A phenylalanine at the start of a helix, just past a Pro-Cys-Pro loop, is the landmark of this site on a TusA family sulfurtransferase from Actinomycetes. The binder is a minibinder of 89 residues. All structures and binding outcomes described here come from a predictive model, and none is measured.

Target sequence: MATPTRYRLDVLGHPCPFPLVEAAVALEQLEAGDELAIAFDCPEATRSLPAWAHTQGHEVTALDHRDGSWTITLRKA

Starting binder sequence: SLEYLKKVKEGLIEVFEKVDKDEITAEEAFEEVKEIVKDVVKVSGPAKIVFEQLEMLVKNKNVSKEEKKRSFMEILKLLIDQLQVEINQ

That phenylalanine, target Phe18, forms a nonpolar patch with Pro17, Leu20 and Val21, beside a target helix carrying Glu44, Arg47, Ser48, Ala51, Trp52, Thr55 and Gln56. The binder lays its third and fourth helices across this surface. Each mutant is compared with the parent sequence, meaning the best design so far.

E67F, in the binder's fourth helix, is predicted to be damaging. Glu67 rests against target Phe18, and although pairing two aromatic rings seems reasonable, the model cannot place the mutant reliably. No new contacts are available to explain the result.

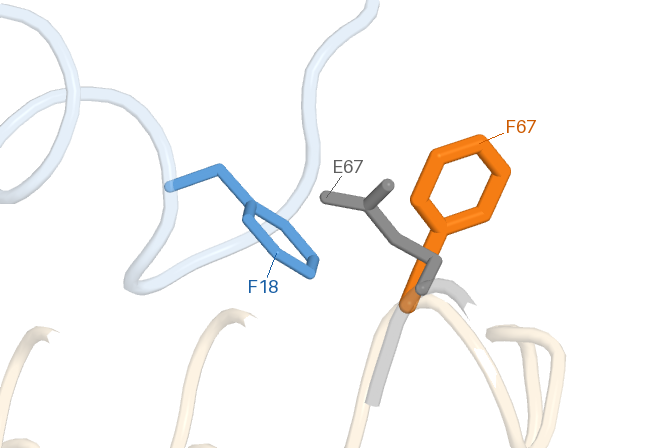
E67F beside target Phe18, with the old side chain in gray, the new one in orange and the target in blue. The close-ups each come from a single predicted structure, whose polar contacts are dashed; some don't hold up in repeat predictions, and the text doesn't count them.

V50F, in the third helix, has a positive predicted effect. Val50 only grazes target Trp52, whereas phenylalanine reaches Leu20, Ala51 and Trp52, probably filling nonpolar space that valine leaves open. Binder Ile49 gains contact with target Arg47 and Ser48, and binder Gln53 also meets that serine. In exchange, binder Pro46 leaves target Thr55, and binder Asn60 loses its hydrogen bond to the backbone of target Cys16. This mutant becomes the parent sequence.

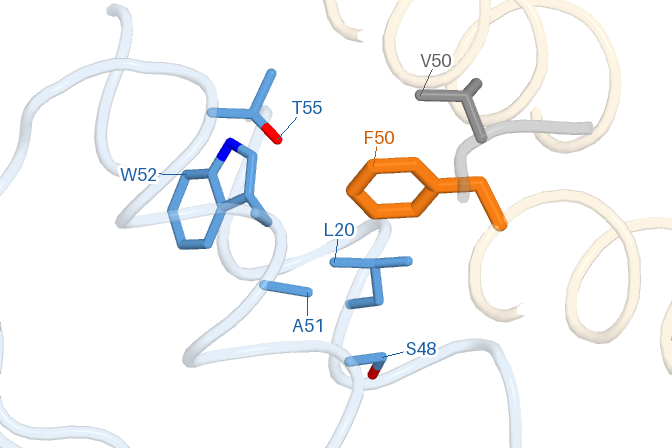
V50F with target Leu20, Ala51 and Trp52.

With I49Q, the binder is much less likely to bind, by the model. Ile49, in the third helix, lies against target Arg47, Ser48 and Ala51, and the glutamine mutant has no dependable bound arrangement. A polar amide may be a poor replacement for hydrocarbon pressed against this helix.

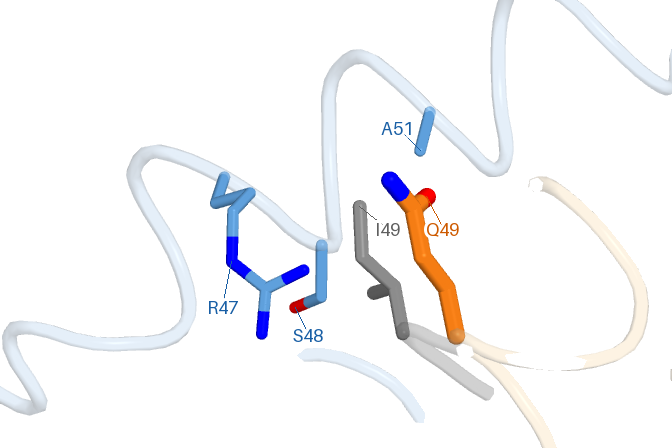
I49Q with target Arg47, Ser48 and Ala51.

The predicted effect of V85N, late in the fourth helix, is negative. Valine touches target Thr55, plausibly through a small nonpolar contact that asparagine would serve less well. The mutant's placement is too uncertain to confirm this.

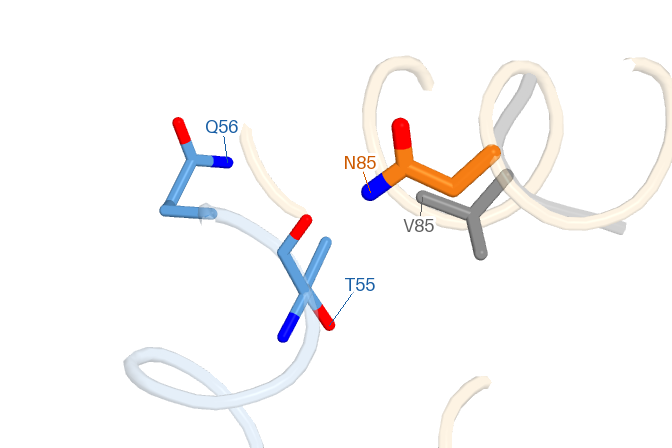
V85N laid onto the parent's pose, near target Thr55 and Gln56.

Q53Y is predicted to be strongly damaging. Gln53 extends from the third helix to target Pro17, Leu20 and Ser48, spanning both sides of the site. The model finds no convincing complex with tyrosine, perhaps because this central position has little room for a large ring.

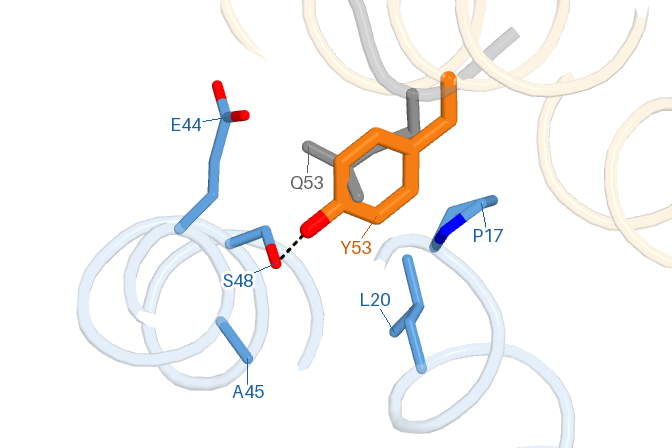
Q53Y among target Pro17, Leu20, Glu44 and Ser48.

Q53P, at the same position, has a large negative predicted effect. Its binding geometry is also unresolved. Proline lacks glutamine's reach and cannot donate a backbone hydrogen bond, so it may both remove contacts and distort the helix.

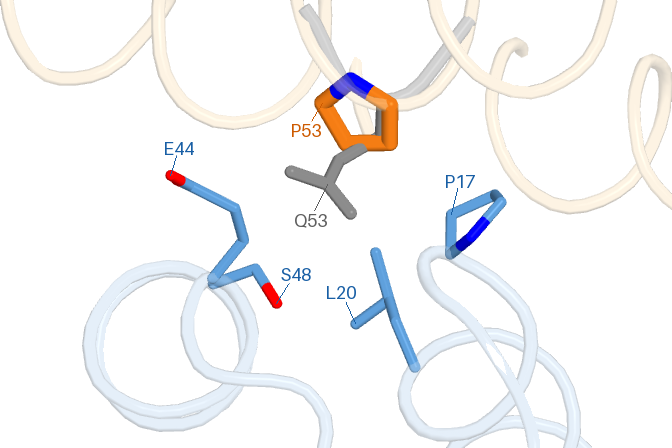
Q53P laid onto the parent's pose, near target Pro17, Leu20 and Ser48.

V85K makes binding far less likely, by the model. Valine's contact with target Thr55 gives way to a complex that cannot be placed with confidence. Together with the asparagine result, this suggests that the position prefers a nonpolar side chain.

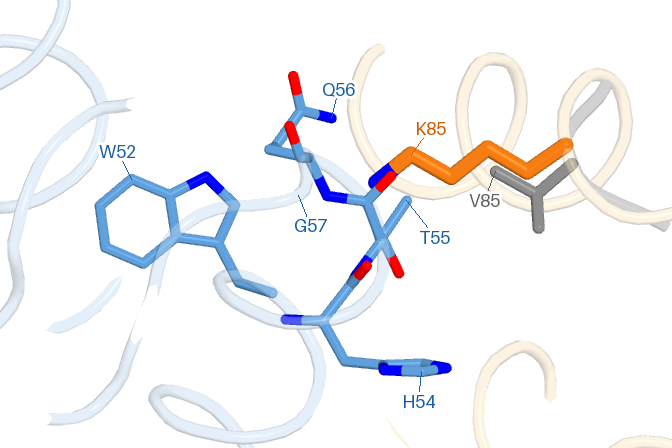
V85K laid onto the parent's pose, near target His54, Thr55 and Gln56.

For L78F, in the fourth helix, the predicted effect is strongly negative. Leu78 sits against target Leu20 and Trp52, and the mutant yields no trustworthy pose. Phenylalanine is also hydrophobic, so its size and flat shape are the likelier problem.

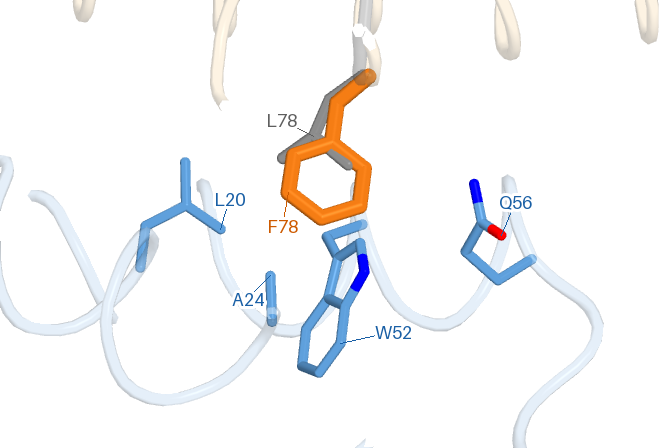
L78F laid onto the parent's pose, near target Leu20, Ala24 and Trp52.

S71M, earlier in that helix, is predicted to be damaging. Serine contacts target Val21, while methionine extends to Pro17 and Phe18 as well. However, binder Leu57 loses its own contact with target Phe18, so the longer side chain may simply compete with a neighbour for the same surface.

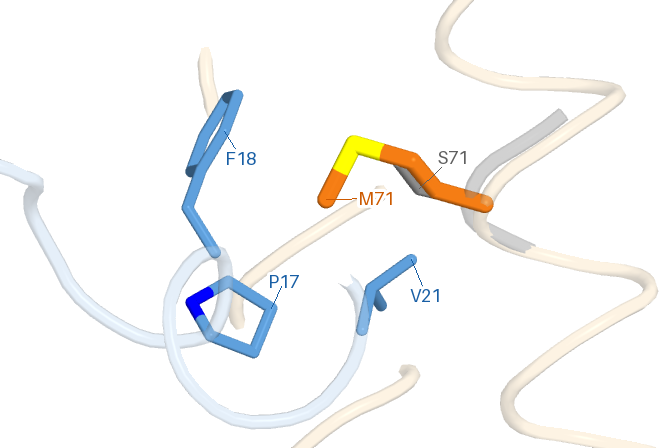
S71M with target Pro17, Phe18 and Val21.

E67L is predicted to be highly advantageous. In the current parent sequence, Glu67 only brushes target Phe18, whereas leucine settles against the ring. Covering an aromatic surface with hydrocarbon in place of a charged group probably explains the gain, though the E67F result suggests that shape matters too. Leu67 joins Phe50 in the parent sequence.

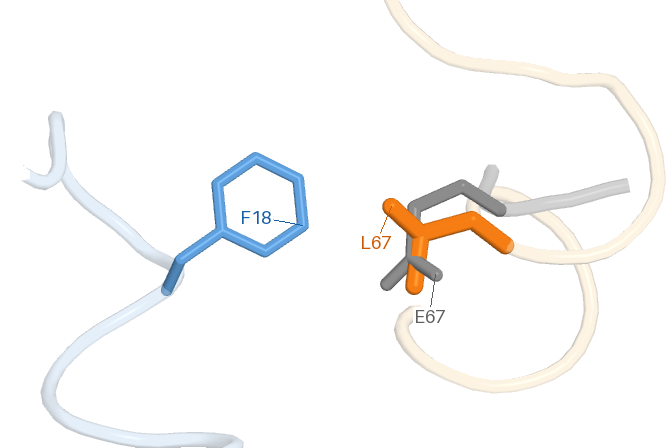
E67L beside target Phe18.

F50P leaves the binder far less likely to bind, by the model. Phe50 at this stage lies against target Ala51, Trp52 and Thr55, and the proline mutant has no reliable placement. It presumably suffers both from losing the ring and from strain in the third helix.

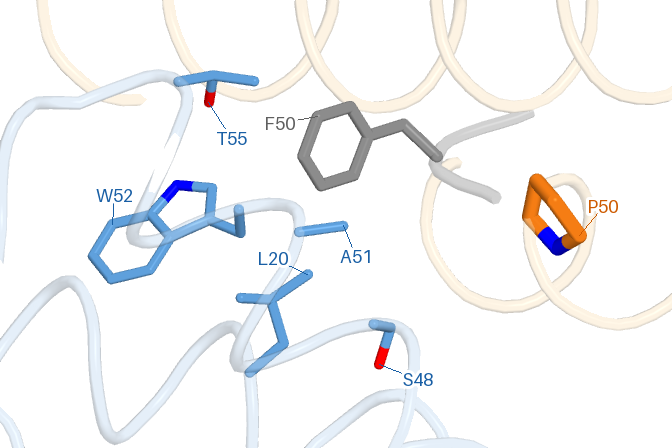
F50P with target Ala51, Trp52 and Thr55.

V85L is predicted to be tolerated, with essentially no change. Leucine trades valine's packing against target Thr55 for glancing contact with His54 and Thr55. This fits a position that prefers nonpolar character but gains nothing from extra length, and the parent sequence keeps valine.

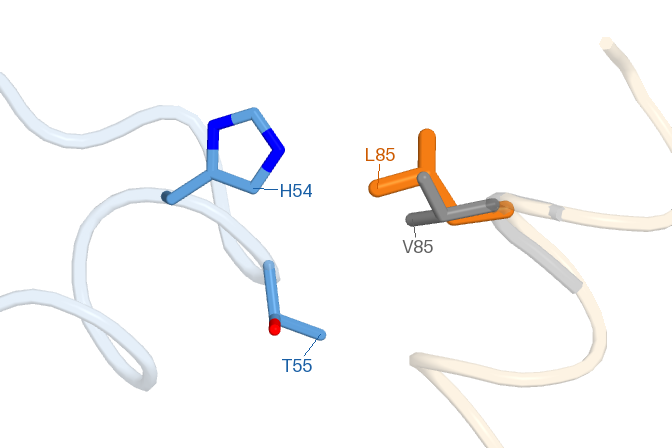
V85L beside target His54 and Thr55.

The predicted effect of Q53H is negative. Histidine retains glutamine's contacts with target Pro17, Leu20 and Ser48, reaches Glu44 and forms a hydrogen bond to Ser48. Meanwhile, binder Ile49 loses target Ala51, and binder Phe50 loses target Thr55. Accommodating the ring may cost more along the helix than it earns locally.

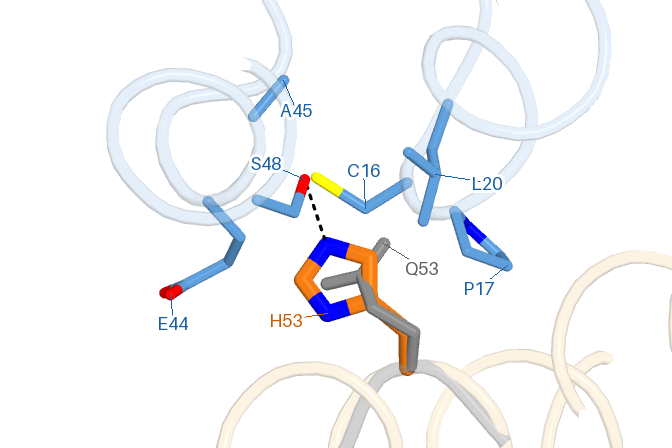
Q53H among target Pro17, Leu20, Glu44 and Ser48.

With Q53D, binding is about as likely as before, by the model. Aspartate still touches target Pro17 and Leu20, and a hydrogen bond replaces the packing against Ser48. A compact polar side chain seems sufficient, but Gln53 stays in the parent sequence.

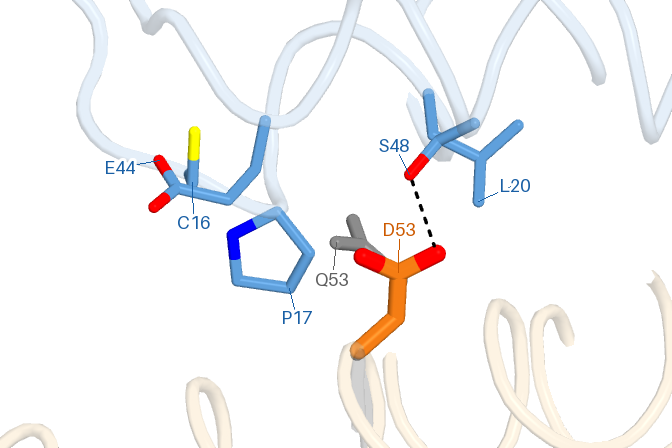
Q53D among target Pro17, Leu20, Glu44 and Ser48.

E52I, in the third helix, is predicted to be severely damaging. Glu52 makes only light contact with target Arg47, and isoleucine has no consistent partner. Lost attraction between opposite charges may contribute, but the contacts alone do not explain so large an effect.

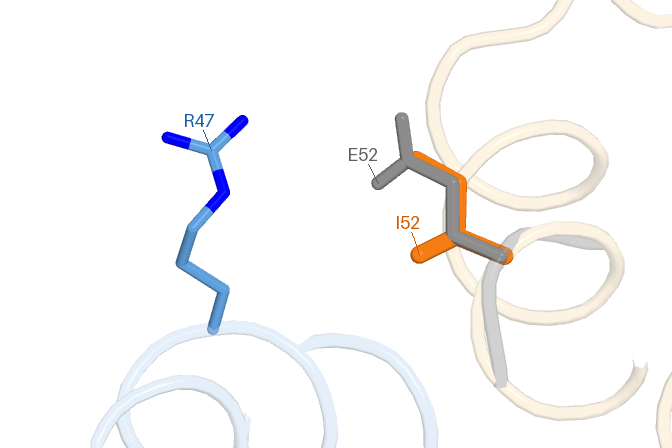
E52I beside target Arg47.

L78I makes the binder more likely to bind, by the model. Leucine here contacts target Leu20, Trp52 and Gln56, while isoleucine keeps Leu20 and Trp52. Binder Ile49 also loses target Ala51, and binder Phe50 loses target Thr55, as in Q53H, so those losses need not be harmful in themselves. Isoleucine's branching may fit better, although the contacts do not show why. The mutation is carried into the parent sequence.

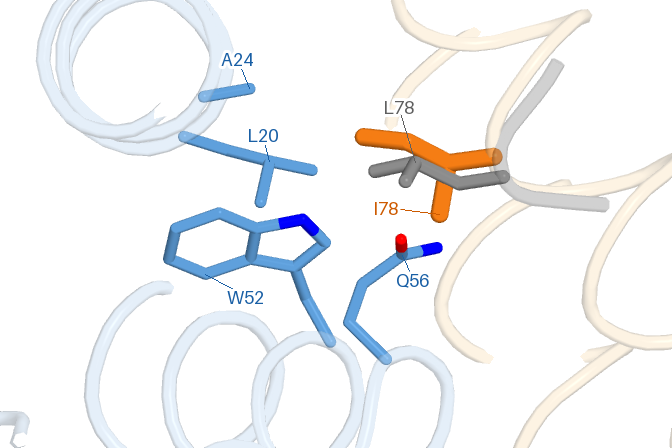
L78I with target Leu20, Trp52 and Gln56.

For F50W, the predicted effect is strongly negative. Tryptophan keeps phenylalanine's contacts with target Ala51 and Trp52 and adds Leu20 and Ser48, while binder Ser71 gains target Phe18. Yet binder Gln53 loses target Ser48, and binder Asp81 loses its hydrogen bond to target Gln56. The larger ring may overfill the space and unsettle the surrounding interface.

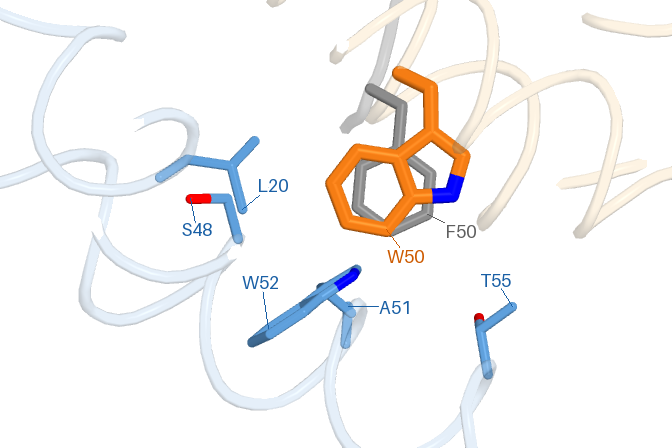
F50W with target Leu20, Ser48, Ala51 and Trp52.

Q53Y, now in a parent sequence containing Leu67 and Ile78, is again predicted to be strongly damaging. This time the contacts can be read: tyrosine keeps glutamine's partners, adds target Glu44, and forms hydrogen bonds to Ser48 and the backbone of Glu44 and Ala45. Binder Phe50 gains target Leu20, while binder Met56 loses target Cys16. These changes do not readily explain the penalty, and they show that added hydrogen bonds are no guarantee of improvement.

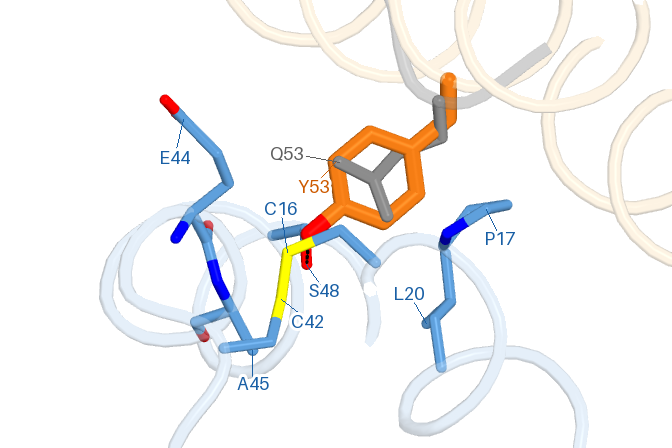
Q53Y among target Cys16, Pro17, Leu20, Glu44, Ala45 and Ser48.

Q53D, in this same parent sequence, is predicted to be tolerated, with no clear change. Aspartate keeps target Pro17 and forms a hydrogen bond to Ser48, but it loses Leu20 and sits near the negative charge of Glu44. The gains and costs may cancel, and glutamine is retained.

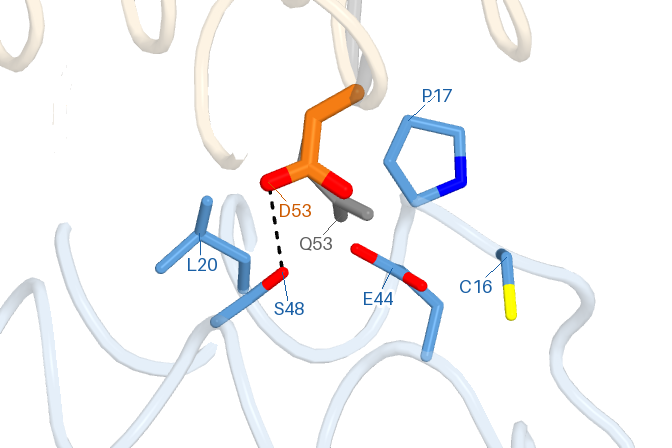
Q53D with target Pro17, Leu20, Glu44 and Ser48.

The best design overall combines V50F, E67L and L78I, and by the model it is far more likely to bind than the starting binder, with a confidently predicted interface.

Final binder sequence: SLEYLKKVKEGLIEVFEKVDKDEITAEEAFEEVKEIVKDVVKVSGPAKIFFEQLEMLVKNKNVSKELKKRSFMEILKILIDQLQVEINQ

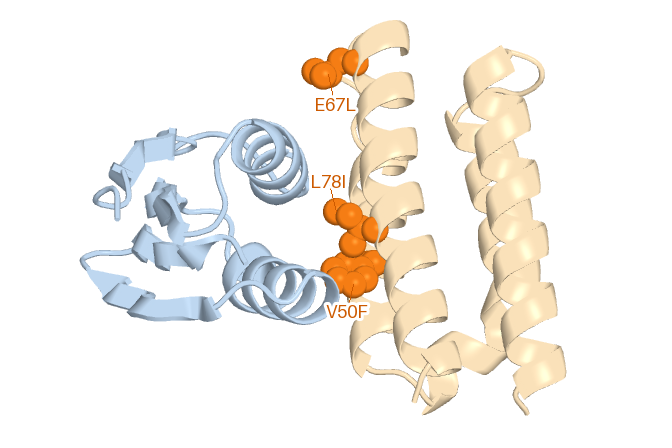
The final complex, with the target in pale blue, the binder in pale orange and the side chains changed by V50F, E67L and L78I as orange spheres.

The predictions favor a binder that covers this target's nonpolar surface with side chains of well-matched size. Around target Trp52, that means phenylalanine at binder position 50 and isoleucine at 78. At target Phe18, it means leucine at binder position 67, alongside binder Leu57 and Val63. Isoleucine suits binder position 49, against target Arg47 and Ser48, and valine or leucine suits binder position 85.

Among the polar positions, the predictions favor glutamine or aspartate at binder position 53 and glutamate at 52, which forms a salt bridge with target Arg47 in the final model. That model also pairs binder Lys77 with target Glu28, and shows hydrogen bonds from binder Asp81 and Gln82 to target Gln56 and Thr55 respectively, though no mutant tests these positions. In the binder, the predictions argue against proline at 50 or 53, polar replacements at 49 or 85, isoleucine at 52, and excess bulk: tryptophan at 50, aromatic rings at 53, methionine at 71, and phenylalanine at 67 or 78.